The target is a MoaD/ThiS family protein from Candidatus Bathyarchaeota archaeon.

Target sequence: MVTVYVEFRGEAKRRLGIDKLTVELPENASFIELLEELERKFGWSFKDEFVDESTGSLNSKVVVLVNKTPLRRDFRLLKLKNGDTVVLFPHTVCGG

Starting antibody Fv, numbered sequentially along each chain: VH: EVQLVESGGGLVQPGGSLRLSCAASGFTFSDYAMTWVRQAPGKGLEWVSVIYIIGVTAYADSVKGRFTISRHNSKNTLFLQMNSLRAEDTAVYYCARSYYRRGMDVWGQGTTVTVSS VL: DIQMTQSPSSLSASVGDRVTITCRASQSSSSGANWYQQKPGKAPKLLIFATKKLETGAPSRFSGSGSGTDFTLTISSLQPEDFATYYCQQRSFLTAGTFGQGTKLEIK

This is the structural model for those sequences.
């Protein structure tokens, strides 16, 4: 098992009142497996937010940092390690 | 089979308190986020509060600081503690469940709260 | 907070008509929009989720579309049981869900 720290930023942090969530994952867990665990914890579609279903790539309107480094477009090869910090910036587009 | 039943509504004076309950059956309650939605007489739907599976909560600005959502997973029960009630809180209160990709797919019948002198 | 504005607020139509209801969000969201039907004295019922996905058991004459801030519910051929009030909802990431003010669909 590995322990990963997930941080929420901006409006999500303000409304939910949580800075950081500790998530336990199997060794060699992928970013997708992290999103699936978050879905189980919240009952919310994290994959729909962060993964473009049509291409299977990271949604171009979001930012994900793993240990302060932007997640690359080949994120499916990423293996999360014990102590990794993942920062999630969901997209928001201002409408008029 | 899948059912939500609200209770605890009634008449209360401004400034008073009331506790609503929602009994769930026919599904694994602990697997769902749970929500309160209200509807004032002759008006539209207004989201009130949500409690996620992990127990994280969020509130509409109109009720934040006055209402508290909670759940007892072992009793399949959702609650809404309403304090410092105001006339504008008068509504039918619905509980509803939601699941990650879906909206609120199951609703209760509602319980009526009337806040009046 | 996201505000959802529905148009029209009410309309009259005849059985067999094609009906279109629109909903505009004040901010874009990746979660899309949901649509609910409510008959007098009843709880709302989910029709459409994730902008265009039909809820199990909902009639195929209902369809949804849209993206960004603009969403549409269409009833291809109105039936007597479709006279109701319709609400859109846009959910934001892990925050408030917001409903439109409703569209009352009445028999002409």
């Amino acid at each position: 098992m590995v322990t990963v720290y997930v941080e929420f930023r901006g409006e999500a942090k303000r409304r939910l009142g949580i800075d950081k969530l500790t998530v336990e994952l199997p060794e060699n867990a992928s970013f997708i497996e992290l999103l699936e665990e978050l879905e189980r914890k919240f009952g919310w579609s994290f994959k729909d937010e962060f993964v473009d279903e049509s291409t299977g790539s990271l949604n171009s309107k979001v930012v994900v940092l793993v240990n302060k480094t932007p997640l690359r477009r080949d994120f499916r090869l990423l293996k999360l390690k014990n102590g990794d910090t993942v920062v999630l910036f969901p997209h928001t587009v201002c409408g008029g | 089979e899948v059912q939500l039943v609200e209770s605890g509504g009634g008449l209360v004076q401004p400034g008073g308190s009331l506790r609503l309950s929602c009994a769930a059956s026919g599904f694994t309650f602990s697997d769902y986020a749970m929500t309160w939605v209200r509807q004032a007489p002759g008006k539209g739907l207004e989201w009130v509060s949500v409690i996620y599976i992990i127990g994280v909560t969020a509130y509409a600005d109109s009720v934040k600081g006055r209402f508290t959502i909670s759940r007892h997973n072992s009793k399949n029960t959702l609650f809404l503690q309403m304090n410092s009630l105001r006339a504008e809180d008068t509504a039918v209160y619905y509980c509803a469940r939601s699941y990650y990709r879906r909206g609120m797919d199951v609703w209760g019948q509602g319980t009526t709260v009337t806040v009046s002198s | 907070d996201i505000q959802m504005t529905q148009s029209p607020s009410s309309l009259s139509a005849s059985v067999g008509d094609r009906v279109t209801i629109t909903c505009r969000a004040s901010q874009s969201s990746s979660s899309g929009a949901n649509w609910y039907q409510q008959k007098p004295g009843k709880a709302p019922k989910l029709l459409i989720f994730a902008t265009k996905k039909l809820e199990t058991g909902a009639p195929s004459r209902f369809s949804g579309s849209g993206s960004g801030t603009d969403f549409t519910l269409t009833i291809s051929s109105l039936q007597p049981e479709d006279f109701a009030t319709y609400y859109c909802q846009q959910r934001s990431f892990l925050t408030a869900g917001t409903f439109g003010q409703g569209t009352k669909l009445e028999i002409k």

All structures and binding effects described here are predicted by computation, not measured in a laboratory.

## Candidate 1: VH 54, VL 30 and 31

The first candidate combines VH I54L with VL S30G and S31G. VH Ile54 rests against the target's Leu21, Lys41 and Phe42, while VL Ser30 hydrogen-bonds to target Glu49 and VL Ser31 touches target Trp44.

It is a far poorer predicted binder than the start, which remains the incumbent. No reliable pose emerges, so we can only infer a reason: two glycines remove side-chain contacts and may loosen CDR-L1.

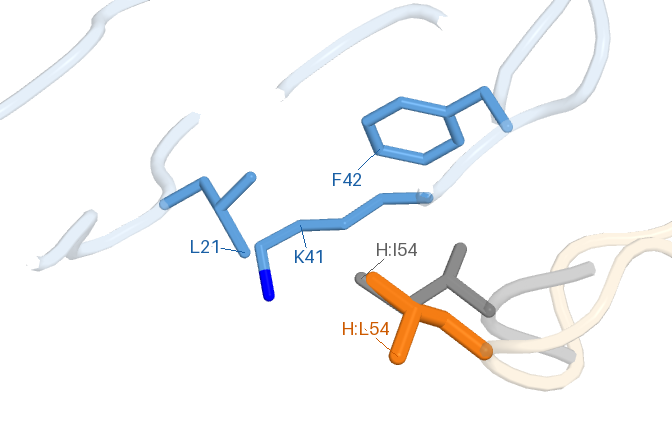
VH I54L, with the old side chain in gray, the new one in orange, and target Leu21, Lys41 and Phe42 in blue. Dashes in these pictures mark polar contacts in a single prediction; some don't hold up in repeat predictions, and the text doesn't count them.

## Candidate 2: VH 99, VL 92 and 94

Next come VH Y99N, VL S92T and VL L94K. The first two positions only graze the target, whereas VL Leu94 sits among its Phe8, Leu16, Phe42, Trp44 and Phe46.

The result is a much poorer predicted binder that cannot be placed with confidence. The likeliest cost is burying a charged lysine in that hydrophobic cluster.

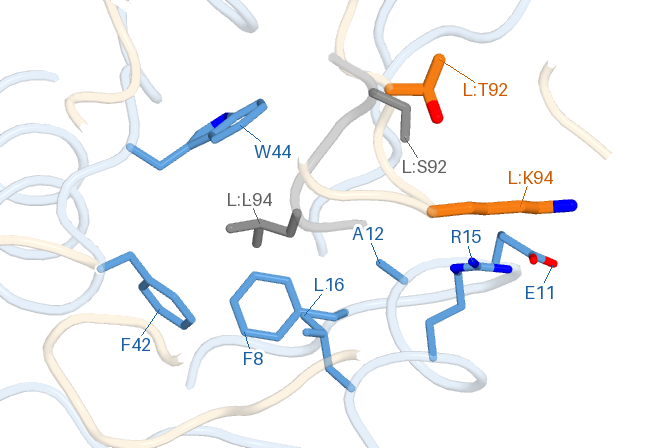
VL L94K and S92T, overlaid on the incumbent's pose, with target Phe8, Glu11, Ala12, Arg15, Leu16, Phe42 and Trp44.

## Candidate 3: VH 58 and VL 29

VH A58Y replaces an alanine that brushes target Leu16, and VL S29G a serine that brushes target His91.

This pair makes a far poorer predicted binder, with no dependable pose. The slight original contacts do not explain the loss, though tyrosine may simply be too large for the space.

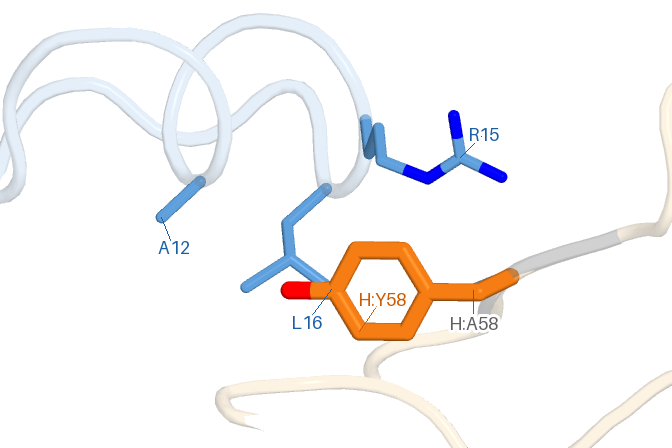
VH A58Y, overlaid on the incumbent's pose, with target Ala12, Arg15 and Leu16.

## Candidate 4: VH 54, VL 29 and 92

VH I54K changes the isoleucine lying against target Leu21, Lys41 and Phe42. VL S29D and S92Y replace serines that just reach target His91 and Trp44, respectively.

The candidate is a much poorer predicted binder, and its placement is uncertain. A lysine would plausibly be uncomfortable beside both hydrophobic side chains and the like charge of target Lys41.

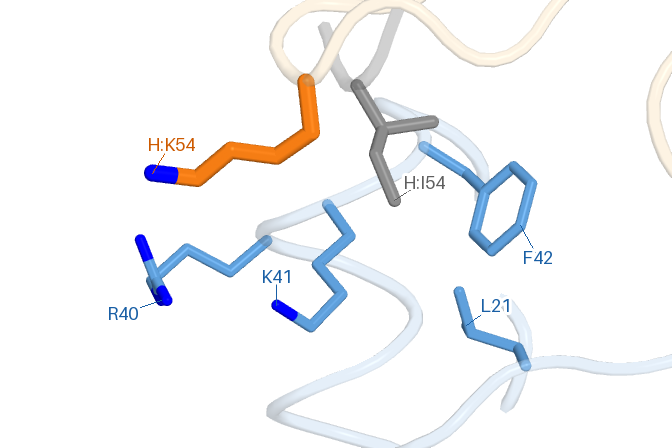
VH I54K beside target Leu21, Arg40, Lys41 and Phe42.

## Candidate 5: VH 53, 54 and 100

Here the mutations are VH I53Y, I54V and Y100K. The two isoleucines together cover target Leu21 and Lys41 through Gly43. VH Tyr100 lies across target Glu39, Gly43, Trp44 and Ser45, with backbone hydrogen bonds to Gly43 and Ser45.

Together they give a far poorer predicted binder with no convincing pose. Disturbing two loops that hold the same stretch of target may be too much at once.

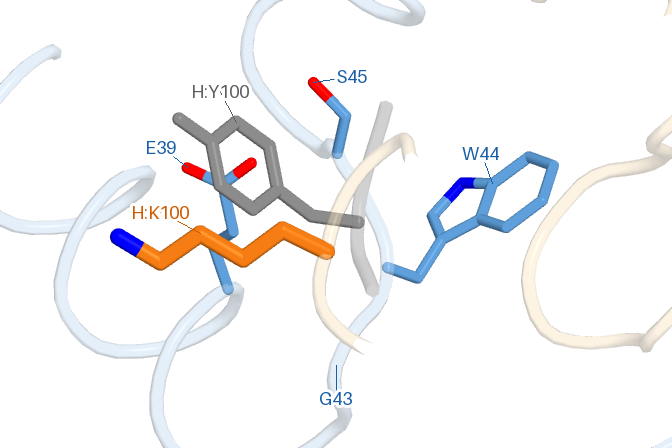
VH Y100K with target Glu39, Gly43, Trp44 and Ser45.

## Candidate 6: VH 52 and 99, VL 31

VH Y52L and Y99W arrive with VL S31N. VH Tyr52 leans on target Leu16 and Phe42, VH Tyr99 skims target Gly43, and VL Ser31 meets target Trp44.

Against the incumbent, this is a much poorer predicted binder. The complex is too uncertain to read, but leucine may fail to replace the broad face of an aromatic ring at VH 52.

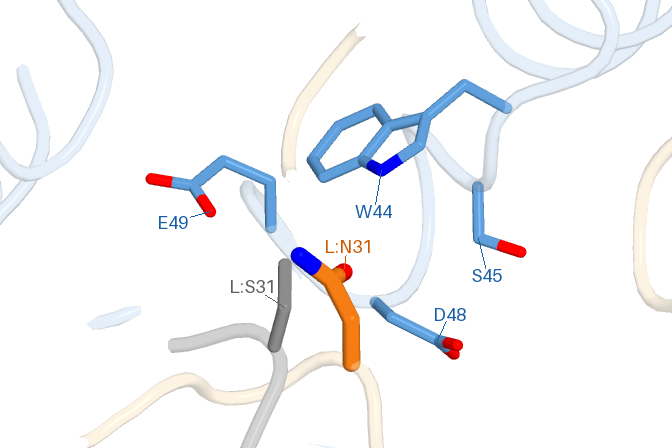
VL S31N near target Trp44, Ser45, Asp48 and Glu49.

## Candidate 7: VH 54, VL 92 and 93

VH I54L, beside target Lys41 and Phe42, now joins VL S92Y and F93Y. VL Ser92 has little contact, while VL Phe93 nestles among the target's Phe8, Ala12, Trp44, Phe46, Glu49, Phe50 and Pro90.

A far poorer predicted binder results, without a trustworthy pose. The added hydroxyl at VL 93 may be costly to bury, and the neighboring tyrosine could crowd the loop.

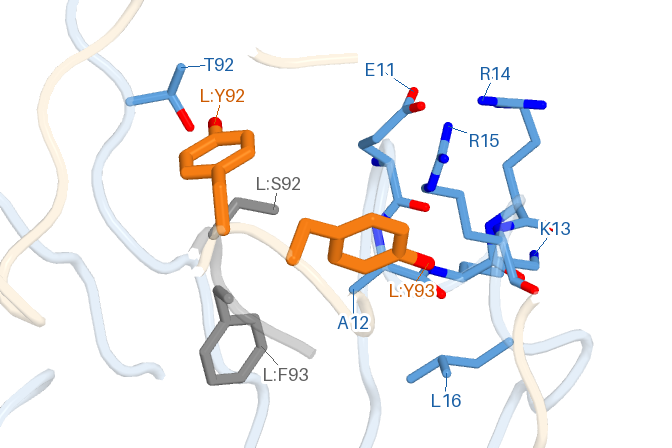
VL F93Y and S92Y, overlaid on the incumbent's pose, with target Glu11 through Leu16 and Thr92.

## Candidate 8: VH 53 and 57, VL 30

This candidate carries VH I53S, VH T57Y and VL S30L. VH Ile53 covers target Lys41 through Gly43, VH Thr57 lightly touches target Arg15 and Leu16, and VL Ser30 hydrogen-bonds to target Glu49.

It proves a much poorer predicted binder, with no settled orientation. Losing a hydrophobic contact on one chain and a hydrogen-bonding hydroxyl on the other is a reasonable explanation.

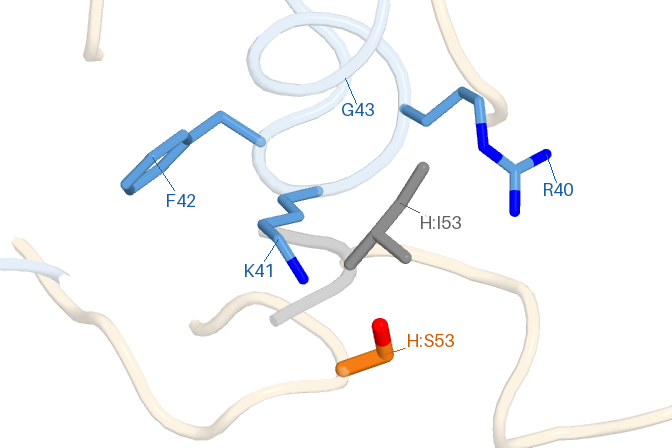
VH I53S against target Arg40, Lys41, Phe42 and Gly43.

## Candidate 9: VH 52 and VL 96

VH Y52F removes the hydroxyl from the ring touching target Leu16 and Phe42. VL A96L enlarges an alanine that has no consistent target contact.

This is a far better predicted binder and becomes the incumbent, carrying both mutations forward. VH Phe52 keeps the old partners and adds target Trp44, which VL Leu96 also reaches as VL Phe93 lets go of it. VH Ile53 gains a backbone hydrogen bond to target Phe42. Better hydrophobic enclosure of the tryptophan probably helps, although the two mutations' shares cannot be separated.

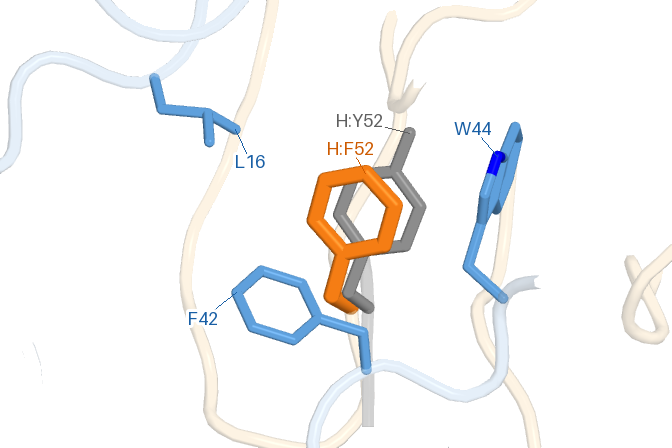
VH Y52F with target Leu16, Phe42 and Trp44.

## Candidate 10: VH 53 and 58, VL 95

VH I53V shortens the side chain on target Phe42 and Gly43. VH A58S and VL T95N change residues by target Arg15, which the alanine grazes and the threonine lies against.

The combination is a poorer predicted binder than the new incumbent. VH Val53 keeps the backbone bond, and VH Ser58 gains a hydrogen bond to the backbone of target Arg15. However, VL Asn95 leaves that arginine, VH Val56 loses target Leu16, and VL Ser30 loses target Glu49. These losses apparently outweigh the new bond.

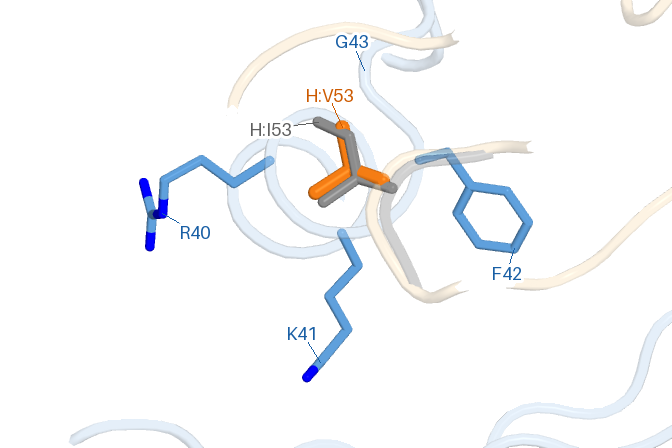
VH I53V beside target Arg40, Lys41, Phe42 and Gly43.

## Candidate 11: VH 53, VL 93 and 95

The same VH I53V now accompanies VL F93P and T95G. In the incumbent, VL Phe93 contacts target Ala12, Phe46, Glu49, Phe50 and Pro90, and VL Thr95 contacts target Arg15.

What comes out is a far poorer predicted binder that docks unreliably. Proline removes the aromatic ring and restricts the backbone, while glycine frees it nearby, so CDR-L3 probably changes shape.

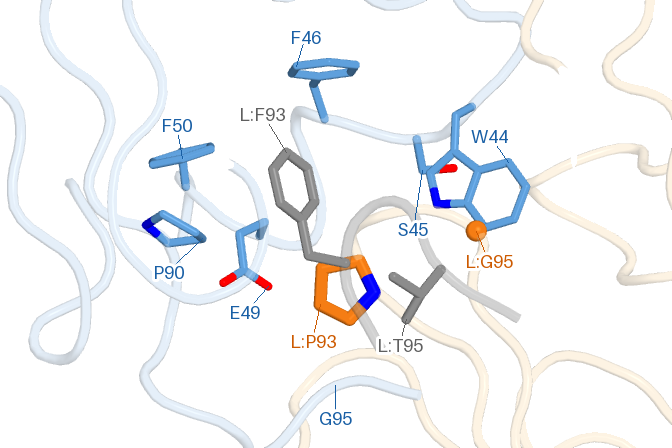
VL F93P and T95G, overlaid on the incumbent's pose, with target Trp44, Ser45, Phe46, Glu49, Phe50, Pro90 and Gly95.

## Candidate 12: VH 52, 53 and 100

VH F52Y restores the original tyrosine, alongside VH I53V and Y100K. VH Phe52 touches target Leu16, Phe42 and Trp44, VH Ile53 covers target Phe42 and Gly43, and VH Tyr100 spans target Glu39, Gly43 and Trp44.

The three make a much poorer predicted binder. VH Tyr52 no longer reaches the tryptophan, and VH Val53 lacks the backbone bond to target Phe42, reversing gains seen in candidate 9. VH Lys100 forms a salt bridge with target Glu39 but gives up the ring's packing, which seems a bad exchange.

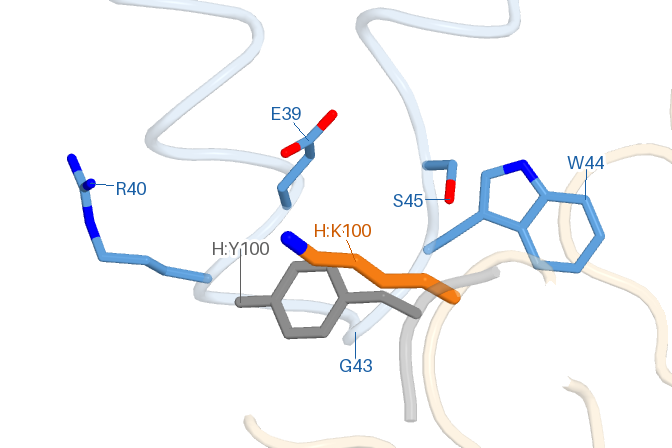
VH Y100K among target Glu39, Arg40, Gly43, Trp44 and Ser45.

## Candidate 13: VH 52 and VL 91

VH F52A removes the ring lying on target Leu16, Phe42 and Trp44. VL R91W replaces an arginine that currently makes no lasting contact.

This candidate is a poorer predicted binder. VH Ala52 still meets target Phe42 and Trp44 but loses Leu16. VL Trp91 reaches target Trp44, and VL Ser29 and Ser92 take over from VL Ser30 in bonding to target Glu49. The new contacts presumably fall short of replacing the phenylalanine.

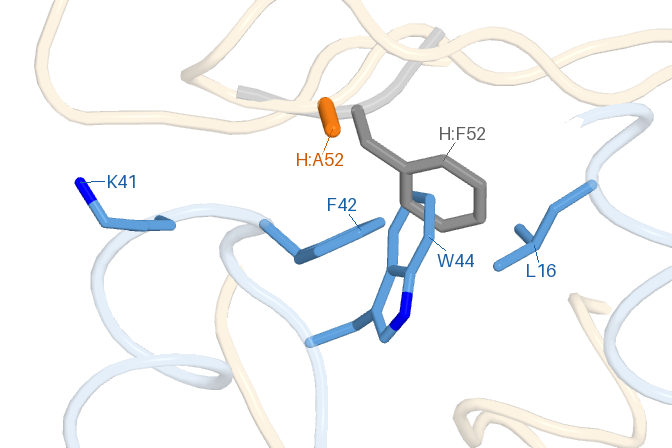
VH F52A with target Leu16, Lys41, Phe42 and Trp44.

## Candidate 14: VH 53, VL 93 and 97

VH I53M alters the contact with target Phe42 and Gly43, and VL F93Q replaces the ring beside target Phe46, Phe50 and Pro90. VL G97Q adds a side chain where there is no regular contact.

We get a far poorer predicted binder, with its pose in doubt. A polar amide at VL 93 probably suits the aromatic patch badly, though the other mutations may contribute.

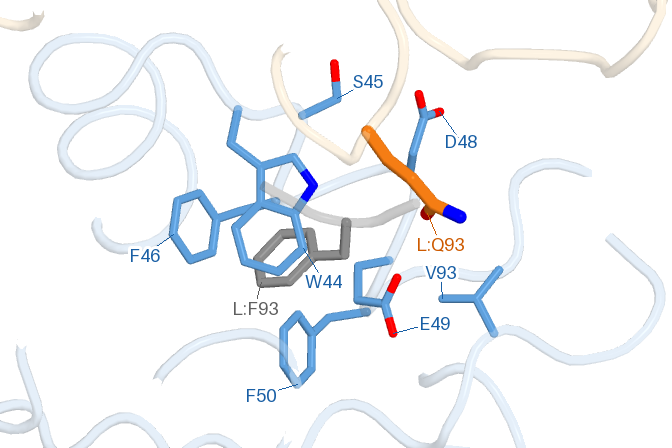
VL F93Q near target Trp44, Ser45, Phe46, Asp48, Glu49, Phe50 and Val93.

## Candidate 15: VH 54, VL 93 and 94

VH I54M changes the residue on target Leu21, Lys41 and Phe42. VL F93I and L94F reverse the order of aromatic and aliphatic side chains in CDR-L3. VL Phe93 faces target Ala12, Phe46, Glu49, Phe50 and Pro90, and VL Leu94 faces target Phe42, Trp44 and Phe46.

The outcome is a better predicted binder, and all three mutations enter the incumbent. The VL residues largely trade partners: VL Ile93 takes target Leu16, Phe42, Trp44 and Phe46, while VL Phe94 takes target Ala12, Glu49, Phe50, Phe89 and Pro90. Each patch thus keeps its kind of side chain, perhaps with a better fit. VH Met54 preserves the isoleucine's contacts, including the backbone bond to target Lys41.

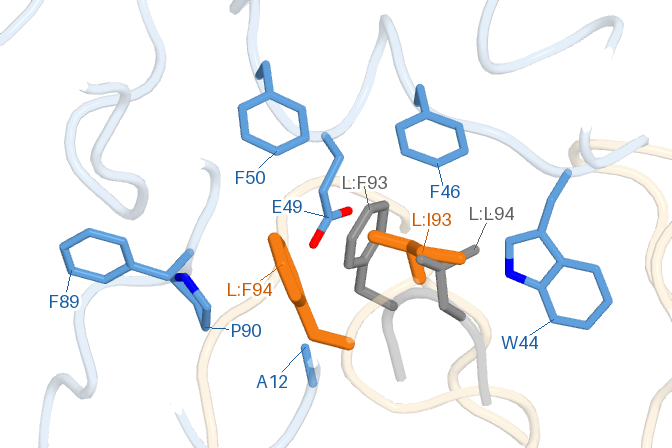
VL F93I and L94F with target Ala12, Trp44, Phe46, Glu49, Phe50, Phe89 and Pro90.

## Candidate 16: VH 53 and 101, VL 30

The mutations are VH I53F, VH R101W and VL S30K. VH Ile53 sits on target Phe42 and Gly43, and VH Arg101 forms a salt bridge with target Asp48. VL Ser30 now hydrogen-bonds to that aspartate's backbone and to target Asn59.

This set yields a much poorer predicted binder and no credible pose. Removing the salt bridge and the serine hydroxyl, while adding bulk at all three sites, could account for it.

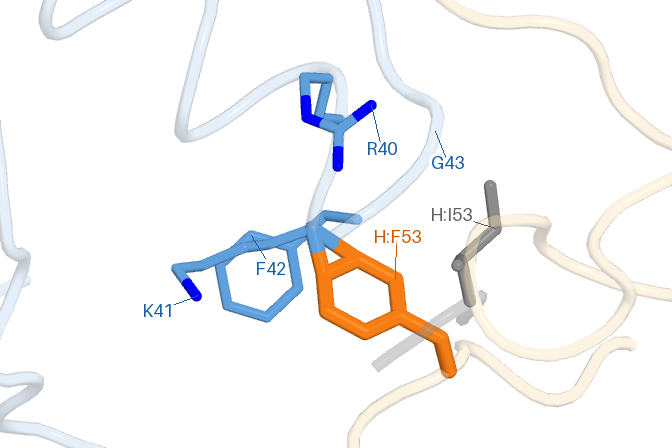
VH I53F against target Arg40, Lys41, Phe42 and Gly43.

## Candidate 17: VH 98 and 99, VL 95

VH S98Q and Y99D come with VL T95S. VH Ser98 touches target Trp44, VH Tyr99 has no persistent contact, and VL Thr95 hydrogen-bonds through its backbone to target Arg15.

A better predicted binder emerges and replaces the incumbent. VH Gln98 stays on the tryptophan, VH Asp99 grazes target Gly43, and VL Ser95 disengages. Elsewhere, VH Tyr100 gains a backbone bond to target Ser45, and VL Arg91 gains a backbone bond to target Trp44 and a salt bridge with target Asp48. Some contacts go, including that of VH Met54 with target Leu21. The benefit looks indirect, perhaps through a resettling of the loops.

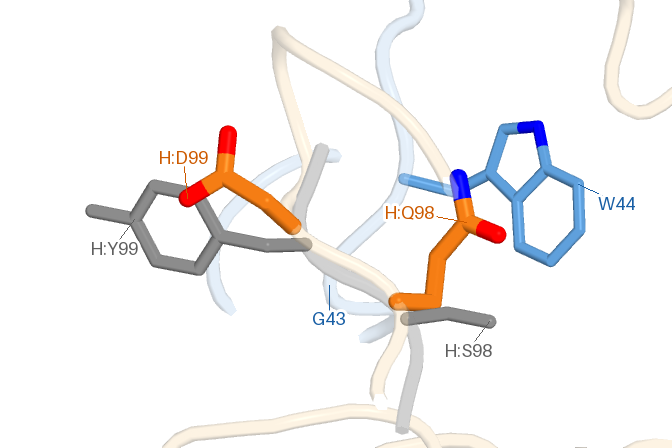
VH S98Q and Y99D beside target Gly43 and Trp44.

## What this target wants from a binder

Candidate 17 is the best design overall, a far better predicted binder than the start, with a confidently modelled interface. It carries VH Y52F, I54M, S98Q and Y99D, and VL F93I, L94F, T95S and A96L.

Final sequence: VH: EVQLVESGGGLVQPGGSLRLSCAASGFTFSDYAMTWVRQAPGKGLEWVSVIFIMGVTAYADSVKGRFTISRHNSKNTLFLQMNSLRAEDTAVYYCARQDYRRGMDVWGQGTTVTVSS VL: DIQMTQSPSSLSASVGDRVTITCRASQSSSSGANWYQQKPGKAPKLLIFATKKLETGAPSRFSGSGSGTDFTLTISSLQPEDFATYYCQQRSIFSLGTFGQGTKLEIK

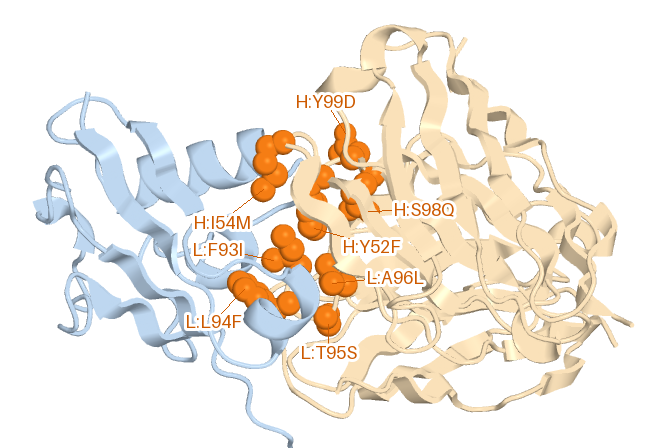
The final complex, with the target pale blue, the binder pale orange, and side chains that differ from the start as orange spheres.

The predictions favor hydrophobic cover for the target surface around Phe42, Trp44 and Phe46. That means phenylalanine at VH 52 and an aliphatic and aromatic pair at VL 93 and 94, best seen as isoleucine then phenylalanine, with the ring toward target Phe50 and Pro90. VH Ile53 and Met54 add nonpolar packing and backbone bonds to target Phe42 and Lys41, and VH Tyr100 lays its ring across target Glu39, Gly43 and Trp44. VL Leu96 accompanies the largest gain and ends up against target Arg15.

At the rim, the favored design uses VL Arg91 to pair with target Asp48, and small polar serines at VL 30, 31 and 92 to hydrogen-bond with target Glu49.

Because mutations always come in groups, these preferences remain inferences. Still, the predictions argue against polar or charged residues at VL 93 and 94, proline at VL 93, loss of the rings at VH 52 and 100, and replacement of VH Ile53 or VL Ser30. They also discourage giving up established packing for a new hydrogen bond or salt bridge.